A nanobody against a Niabella response regulator receiver protein

The target was a response regulator receiver protein from Niabella.

Target sequence: MKTGKEIFIVDDDSIHRLLMSKLFARQNKGYKLDFFENGQKAMDVLETAIADNPSGIPDIILLDIEMPVMNGWQFMNKYRLLPPEIKDRISVYMVSSSFSDEDQERVKSYPEIVDYIVKPLRIEKIIELMN

Starting nanobody, numbered sequentially rather than by an antibody scheme: DVQLVESGGGLVQAGGSLRLSCAASGFTPSDHIMYWGRQAPGKGREWVSGIDPSSSYTAYASSVKGRFTISRDNAKNTLYLQMNNLKPEDTALYYCARDIIRIIGERVTWRSHWGQGTQVTVSS

Folding the sequences together gives this model.
Amino acid sequence: MKTGKEIFIVDDDSIHRLLMSKLFARQNKGYKLDFFENGQKAMDVLETAIADNPSGIPDIILLDIEMPVMNGWQFMNKYRLLPPEIKDRISVYMVSSSFSDEDQERVKSYPEIVDYIVKPLRIEKIIELMN
Amino acid sequence: DVQLVESGGGLVQAGGSLRLSCAASGFTPSDHIMYWGRQAPGKGREWVSGIDPSSSYTAYASSVKGRFTISRDNAKNTLYLQMNNLKPEDTALYYCARDIIRIIGERVTWRSHWGQGTQVTVSS
Repeated sequence: MKTGKEIFIVDDDSIHRLLMSKLFARQNKGYKLDFFENGQKAMDVLETAIADNPSGIPDIILLDIEMPVMNGWQFMNKYRLLPPEIKDRISVYMVSSSFSDEDQERVKSYPEIVDYIVKPLRIEKIIELMN
Repeated sequence: DVQLVESGGGLVQAGGSLRLSCAASGFTPSDHIMYWGRQAPGKGREWVSGIDPSSSYTAYASSVKGRFTISRDNAKNTLYLQMNNLKPEDTALYYCARDIIRIIGERVTWRSHWGQGTQVTVSS
């Protein structure tokens, strides 16, 4: 049984990953952060967890759009094929460094995506995600 | 009145092949992600494979990767699972399913609508 939220931070920017680590630590709530520098590494962990370790399924994925190897959209195209009961347990948020009308419109075609967030994440959003 | 009817199951020796079919009616299959799952005796239901509406992306459970191939024919409203190099542990009742997206208040949830299943028995 999980006792706190597990969050995947999928972002190739090491500075953003560090910032996220600090922001979540300040909330002093039960959580676990797992960091991935690209979509493929995060997908590999998900596929393994589905098969072998259901407790490794995150509650939240913060998914950067622009990444090498497997970008955020490529990740979502594979993610949407995962078992429905797994997708029901996870809240996926797309994260971007800037506003993009094309990206905001594209998000609408993915019912799996809860929301689109422009970096940097503000403390108010962190509080919302943890509740 | 969504209906999913699986067929093509049977008894086969280890190493053999079977092709399962799933006839869909009461919805537009080209609008949905479709899945295969299976349930062995005494075990819970296991996700096997998924395919997107355009067949551009497929996904497989690690236990079947390289041996099973999911496909669909949207003109015939039919989903397929080609199973090769079958093993005794593949013995199960096989189901097809479509995704269901529900919005309850602010929450989006996923459910599956499953068919009745077709039995696959792999003898050693």

All structures and binding outcomes described here were computational estimates, and none was measured.

1. The replacement Y35R changed a tyrosine in the binder's CDR1 that lay against target Leu81 and Pro84 and hydrogen-bonded to the backbone of Leu82. The mutant came out about level with the starting nanobody in the prediction, so the start remained the working design. Arg35 still met Pro84 and bonded to the backbone of Leu81 and Leu82, but it put a positive charge near target Lys87, and binder Trp110 no longer packed against Asp88. The added bonding and these costs may have cancelled.

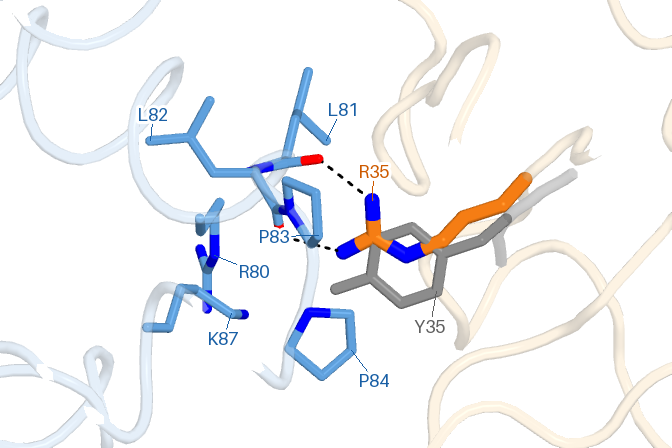
Y35R near target Leu81, Leu82, Pro84 and Lys87, with the old side chain in gray, the new one in orange and the target residues in blue. Dashes in these pictures mark polar contacts in a single prediction; the description keeps to bonds found in a majority of the models.

2. In CDR3, W110F replaced a tryptophan that rested on target Pro84, Lys87, Asp88, Pro111 and Glu112 and bonded through its backbone to Asp88. This mutant came out far ahead in the prediction and became the working design. Phe110 had the same partners and the same backbone bond, so the contacts alone did not explain the gain. Possibly the smaller ring fitted more comfortably between the target's helix and the neighboring loop.

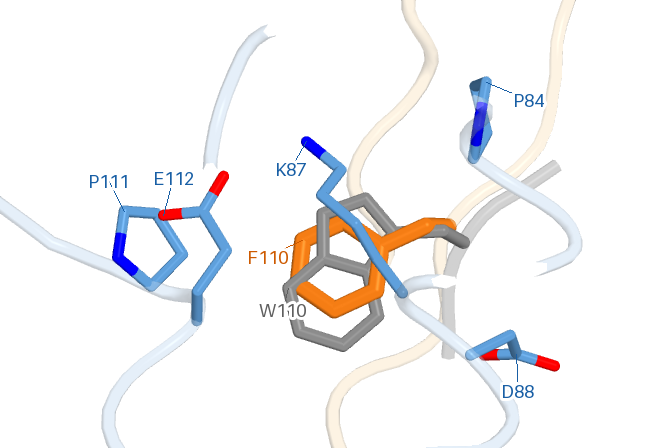
W110F among target Pro84, Lys87, Asp88, Pro111 and Glu112.

3. The CDR3 replacements I103R and E106G were made together, at positions where neither Ile103 nor Glu106 had any lasting contact with the target. The prediction put the mutant ahead, and both were carried forward. Arg103 hydrogen-bonded to the backbone of target Ile113 and Val114, while Gly106 only grazed Val114. Binder Tyr35 gained a bond to Lys87, and binder Ile101 and Val108 settled against Glu112 and Val114, respectively, although some contacts with target Lys78, Leu81 and Leu82 disappeared. Arginine's long reach and hydrogen-bond donors probably suited the exposed loop backbone, but this mutant could not separate its effect from that of the glycine.

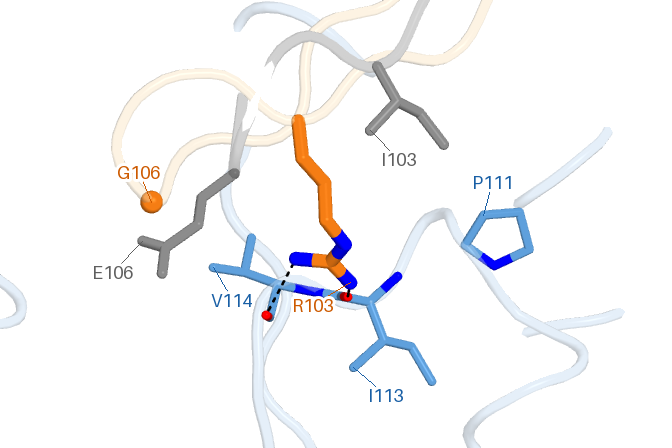
I103R and E106G with target Pro111, Ile113 and Val114.

4. The CDR2 residue changed by I51P, Ile51, had only brushed target Leu81. The mutant fell far behind the working design in the prediction and was set aside. It could not be placed reliably on the target, so its contacts were unknown. Proline restricts the backbone and lacks an amide hydrogen, and it may have disturbed the strand supporting CDR2.

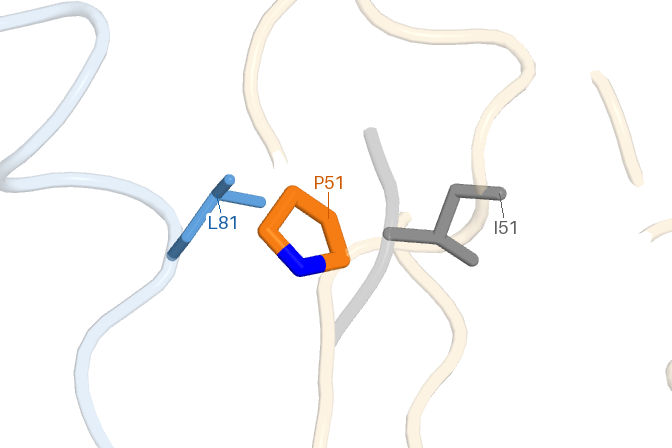
I51P laid onto the earlier design's pose, beside target Leu81.

5. D52S and T58V together altered CDR2 residues that each lay at the edge of contact with target Leu81. In the prediction the mutant drew roughly level, and neither replacement was kept. Ser52 and Val58 were just as marginal to Leu81, suggesting that the interface depended little on the aspartate's charge or the threonine's hydroxyl.

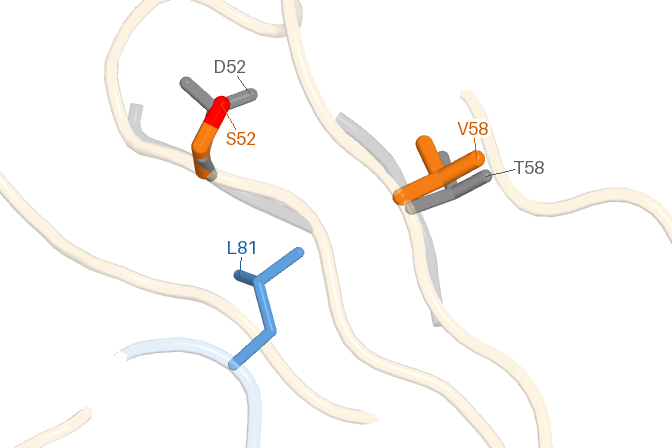
D52S and T58V beside target Leu81.

6. V108T put a hydroxyl into a CDR3 side chain that had leaned on target Val114. The predicted standing hardly changed, and Val108 stayed. Thr108 left Val114 and only skimmed Asp88 and Pro111. Binder Ile101 lost its packing against Glu112, and binder Arg103 its bond to Ile113. Meanwhile, binder Ile33 and Tyr35 regained Leu81, and Tyr35 exchanged its bond to Lys87 for one to the Leu82 backbone. Gains around CDR1 may have balanced losses around CDR3.

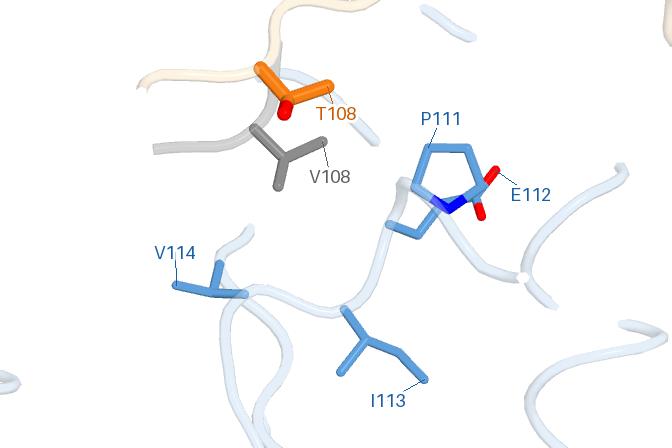
V108T near target Pro111, Glu112, Ile113 and Val114.

7. T58V was then made alone, replacing the binder threonine that scarcely reached target Leu81. It came out neither clearly ahead nor behind in the prediction and was not retained. Val58, similar in shape to threonine, made the same glancing contact. This result made it unlikely that the earlier pairing with D52S had hidden large opposing effects.

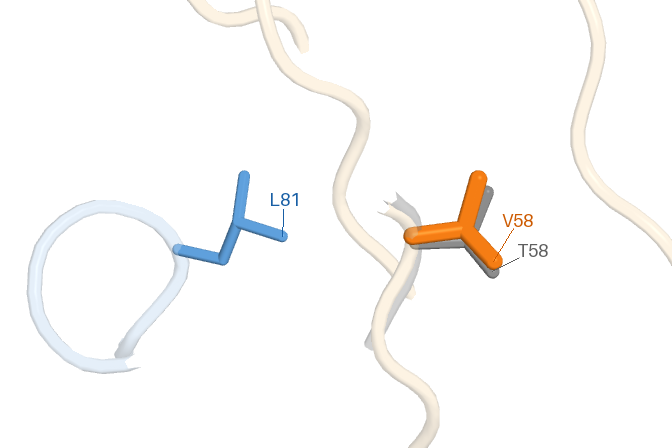
T58V beside target Leu81.

8. In CDR1, I33L exchanged an isoleucine resting on target Arg80 for its isomer. The prediction placed the mutant about even with the working design, which kept Ile33. Leu33 met both Arg80 and Leu81, while binder Tyr35 lost its bond to Lys87. The site appeared to accept either branching pattern in an aliphatic side chain of this size.

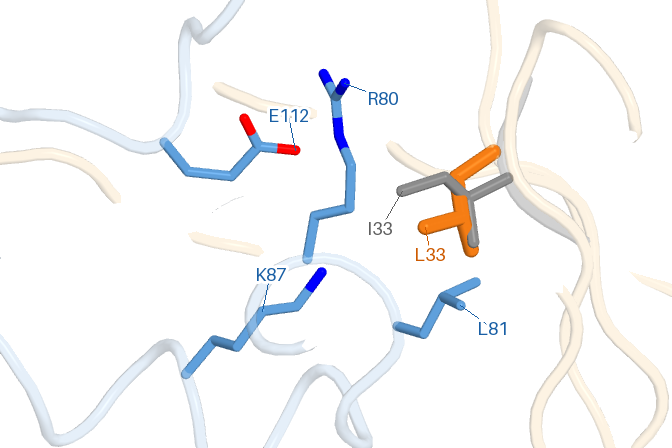
I33L with target Arg80, Leu81, Lys87 and Glu112.

9. S112I replaced a CDR3 serine that made only faint contact with target Pro84. The mutant came out behind in the prediction and was dropped. Ile112 did pack against Pro84, so the added contact brought no net benefit. A bulky, branched side chain may have crowded this spot or strained the binder's loop.

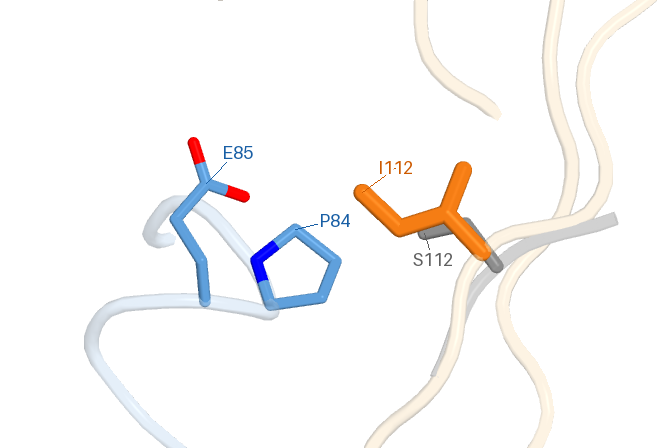
S112I near target Pro84 and Glu85.

10. S112A replaced the same binder serine at the fringe of target Pro84. This mutant moved ahead in the prediction, and Ala112 joined the working design. Alanine touched Pro84 as lightly as serine had, but binder Tyr35 recovered its bond to the backbone of target Leu82. Taken with the isoleucine result, this suggested that a very small nonpolar residue helped neighboring parts of the binder seat themselves.

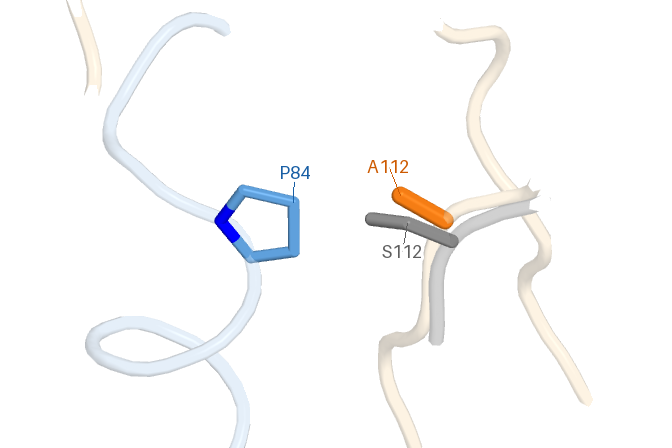
S112A beside target Pro84.

11. T109V removed the hydroxyl from a CDR3 threonine that only just reached target Asp88. The predicted result was close to a tie, leaving the working design unchanged. Val109 remained peripheral to Asp88, and binder Val108 added a contact with Glu112. Position 109 probably lay too far out for this change in polarity to matter.

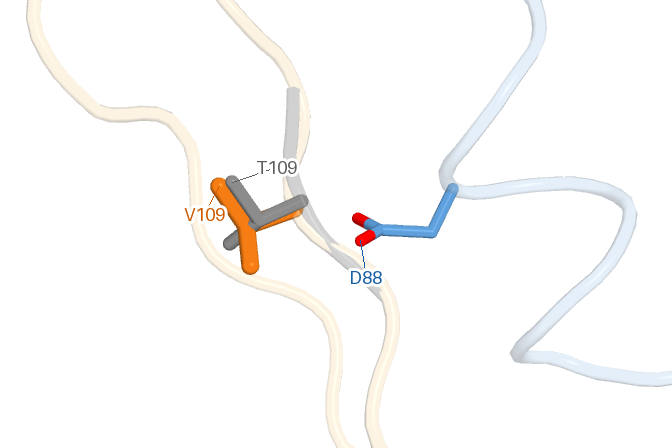
T109V beside target Asp88.

12. With R111F, an aromatic ring took the place of a CDR3 arginine that grazed target Pro84. The prediction left the mutant behind, so Arg111 was kept. Phe111 touched Pro84 no more firmly, and the contacts offered no explanation. An effect on the binder's own loop conformation or surface charge was possible.

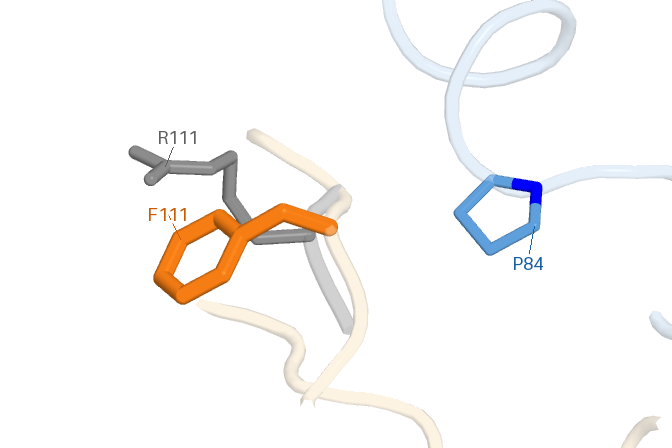
R111F beside target Pro84.

13. R103L replaced the CDR3 arginine, which by then hydrogen-bonded to the backbone of target Pro111, Ile113 and Val114. The mutant came out behind in the prediction and was not adopted. Leu103 found no stable partner, and binder Tyr35, Ile101 and Val108 lost their respective contacts with Lys87, Glu112 and Val114. Binder Trp47, Thr58 and Lys65 regained contacts with target Leu82, Lys78 and Glu47, the last a salt bridge. These apparently could not compensate for a side chain unable to donate hydrogen bonds to the target loop.

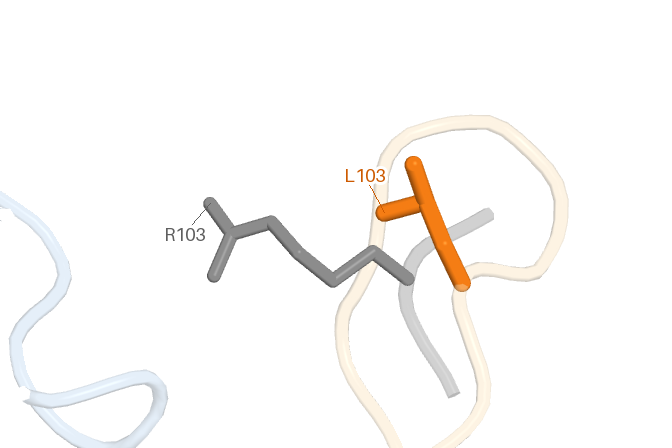
R103L with the old binder laid onto the new pose and no target residue near enough to be drawn.

14. G106Y and V108L enlarged two CDR3 residues, a glycine that brushed target Val114 and a valine that packed against it. Together they finished about level in the prediction, and neither was carried forward. Tyr106 still scarcely met Val114, whereas Leu108 lay against both Val114 and Glu112. However, binder Asp99 came near the like-charged Glu112, and binder Arg103 lost its bond to Pro111. The extra packing may have been offset by poorer polar interactions.

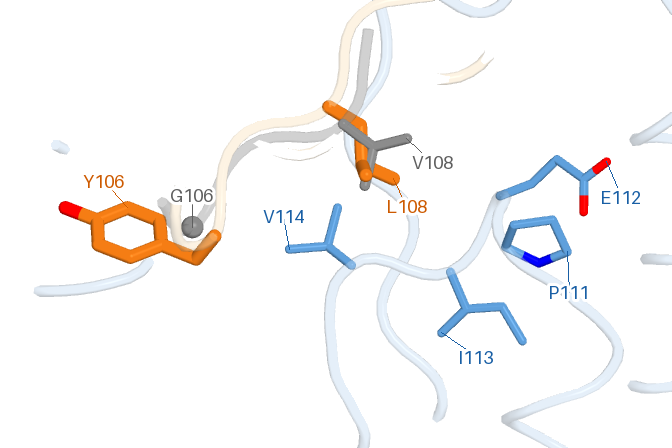
G106Y and V108L near target Pro111, Glu112, Ile113 and Val114.

15. I33Y introduced a phenolic ring where the CDR1 isoleucine lay on target Arg80. In the prediction this mutant ended far behind, and Ile33 remained. Tyr33 hydrogen-bonded to Arg80 and packed against it and Leu81, which binder Tyr57 also reached. Yet binder Tyr35 lost its bonds to both Leu82 and Lys87, and binder Ile101 parted from Glu112. Since leucine had been tolerated, the likely trouble was that the larger, rigid ring displaced neighboring interactions.

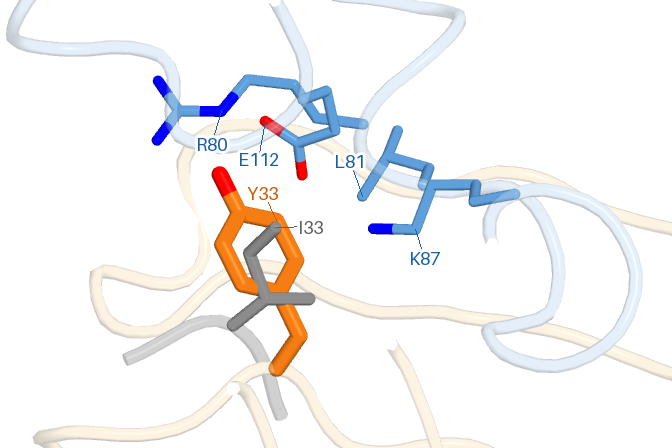
I33Y with target Arg80, Leu81, Lys87 and Glu112.

16. D52F replaced the CDR2 aspartate that lightly touched target Leu81. The mutant was predicted to fall behind and was discarded. Phe52 spread across target Asn77, Arg80 and Leu81, and binder Phe110 gained contact with Pro111. At the same time, binder Tyr35 and Arg103 lost their respective bonds to Lys87 and Pro111, and binder Ile101 left Glu112. Serine had been tolerated at position 52 alongside T58V, so added bulk seemed a likelier cause than lost charge.

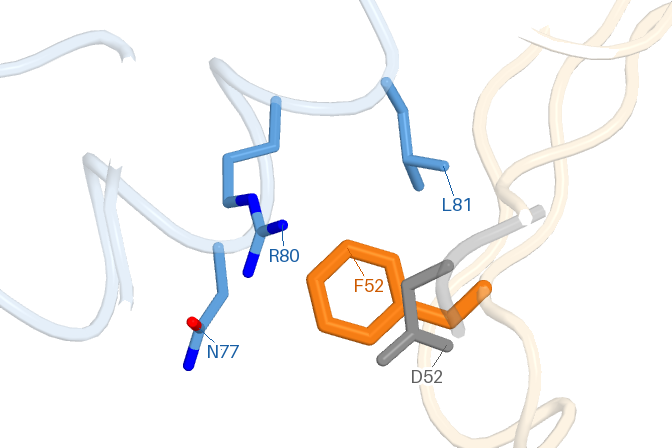
D52F near target Asn77, Arg80 and Leu81.

17. R103I restored the starting isoleucine in place of the binder arginine bonded to the backbone of target Pro111, Ile113 and Val114. It came out behind in the prediction, and the working design kept Arg103. Like leucine, Ile103 made no persistent target contact, and binder Tyr35, Ile101 and Val108 again lost their links to Lys87, Glu112 and Val114. Binder Trp47 gained contacts with Leu81 and Leu82, and binder Thr58 with Lys78. Because Gly106 was still present, the result pointed to a contribution from the arginine itself, probably through its hydrogen bonds.

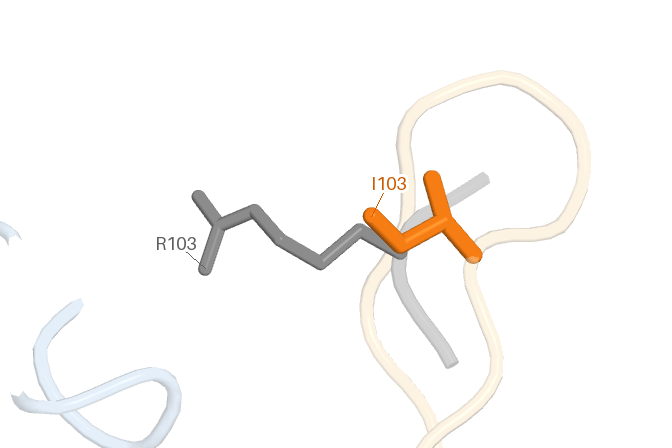
R103I with the old binder laid onto the new pose and no target residue within drawing range.

The best design was the mutant from paragraph 10, which carried I103R, E106G, W110F and S112A. It came out far ahead of the starting nanobody in the prediction, and its interface was modelled with confidence.

Final sequence: DVQLVESGGGLVQAGGSLRLSCAASGFTPSDHIMYWGRQAPGKGREWVSGIDPSSSYTAYASSVKGRFTISRDNAKNTLYLQMNNLKPEDTALYYCARDIIRRIGGRVTFRAHWGQGTQVTVSS

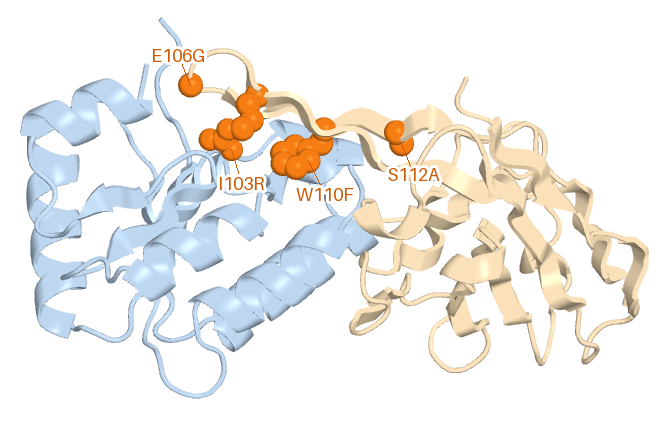
The whole final complex, with the target in pale blue, the binder in pale orange and the side chains that differ from the start as orange spheres.

The predictions favored a binder that engaged both the largely helical target stretch from Asn77 to Asp88 and the loop from Pro111 to Val114. Binder position 110 bridged them, with phenylalanine strongly preferred to tryptophan. At binder position 103, arginine bonding to the loop backbone was preferred to leucine or isoleucine, and binder Ile101 and Val108 supplied nonpolar packing along the same loop. At binder position 112, near target Pro84, alanine did better than serine, and isoleucine worse. The separate value of Gly106 was not established.

Along the helical stretch, the predictions favored a medium aliphatic residue at binder position 33, against target Arg80. Binder Tyr35 combined packing on Pro84 with hydrogen bonds to Leu82 and Lys87, although arginine had served about equally in the starting design. Binder Trp47, Tyr57 and Ala59 met target Pro83, Asn77 and Leu81, respectively, but were never varied. Conservative replacements at binder positions 58, 108 and 109 mattered little. The choices to avoid in the binder were, above all, proline at 51 and tyrosine at 33, followed by phenylalanine at 52 or 111, isoleucine at 112 and aliphatic residues at 103. Larger side chains often added local contacts without improving predicted binding, so each was best judged by what happened across the whole interface.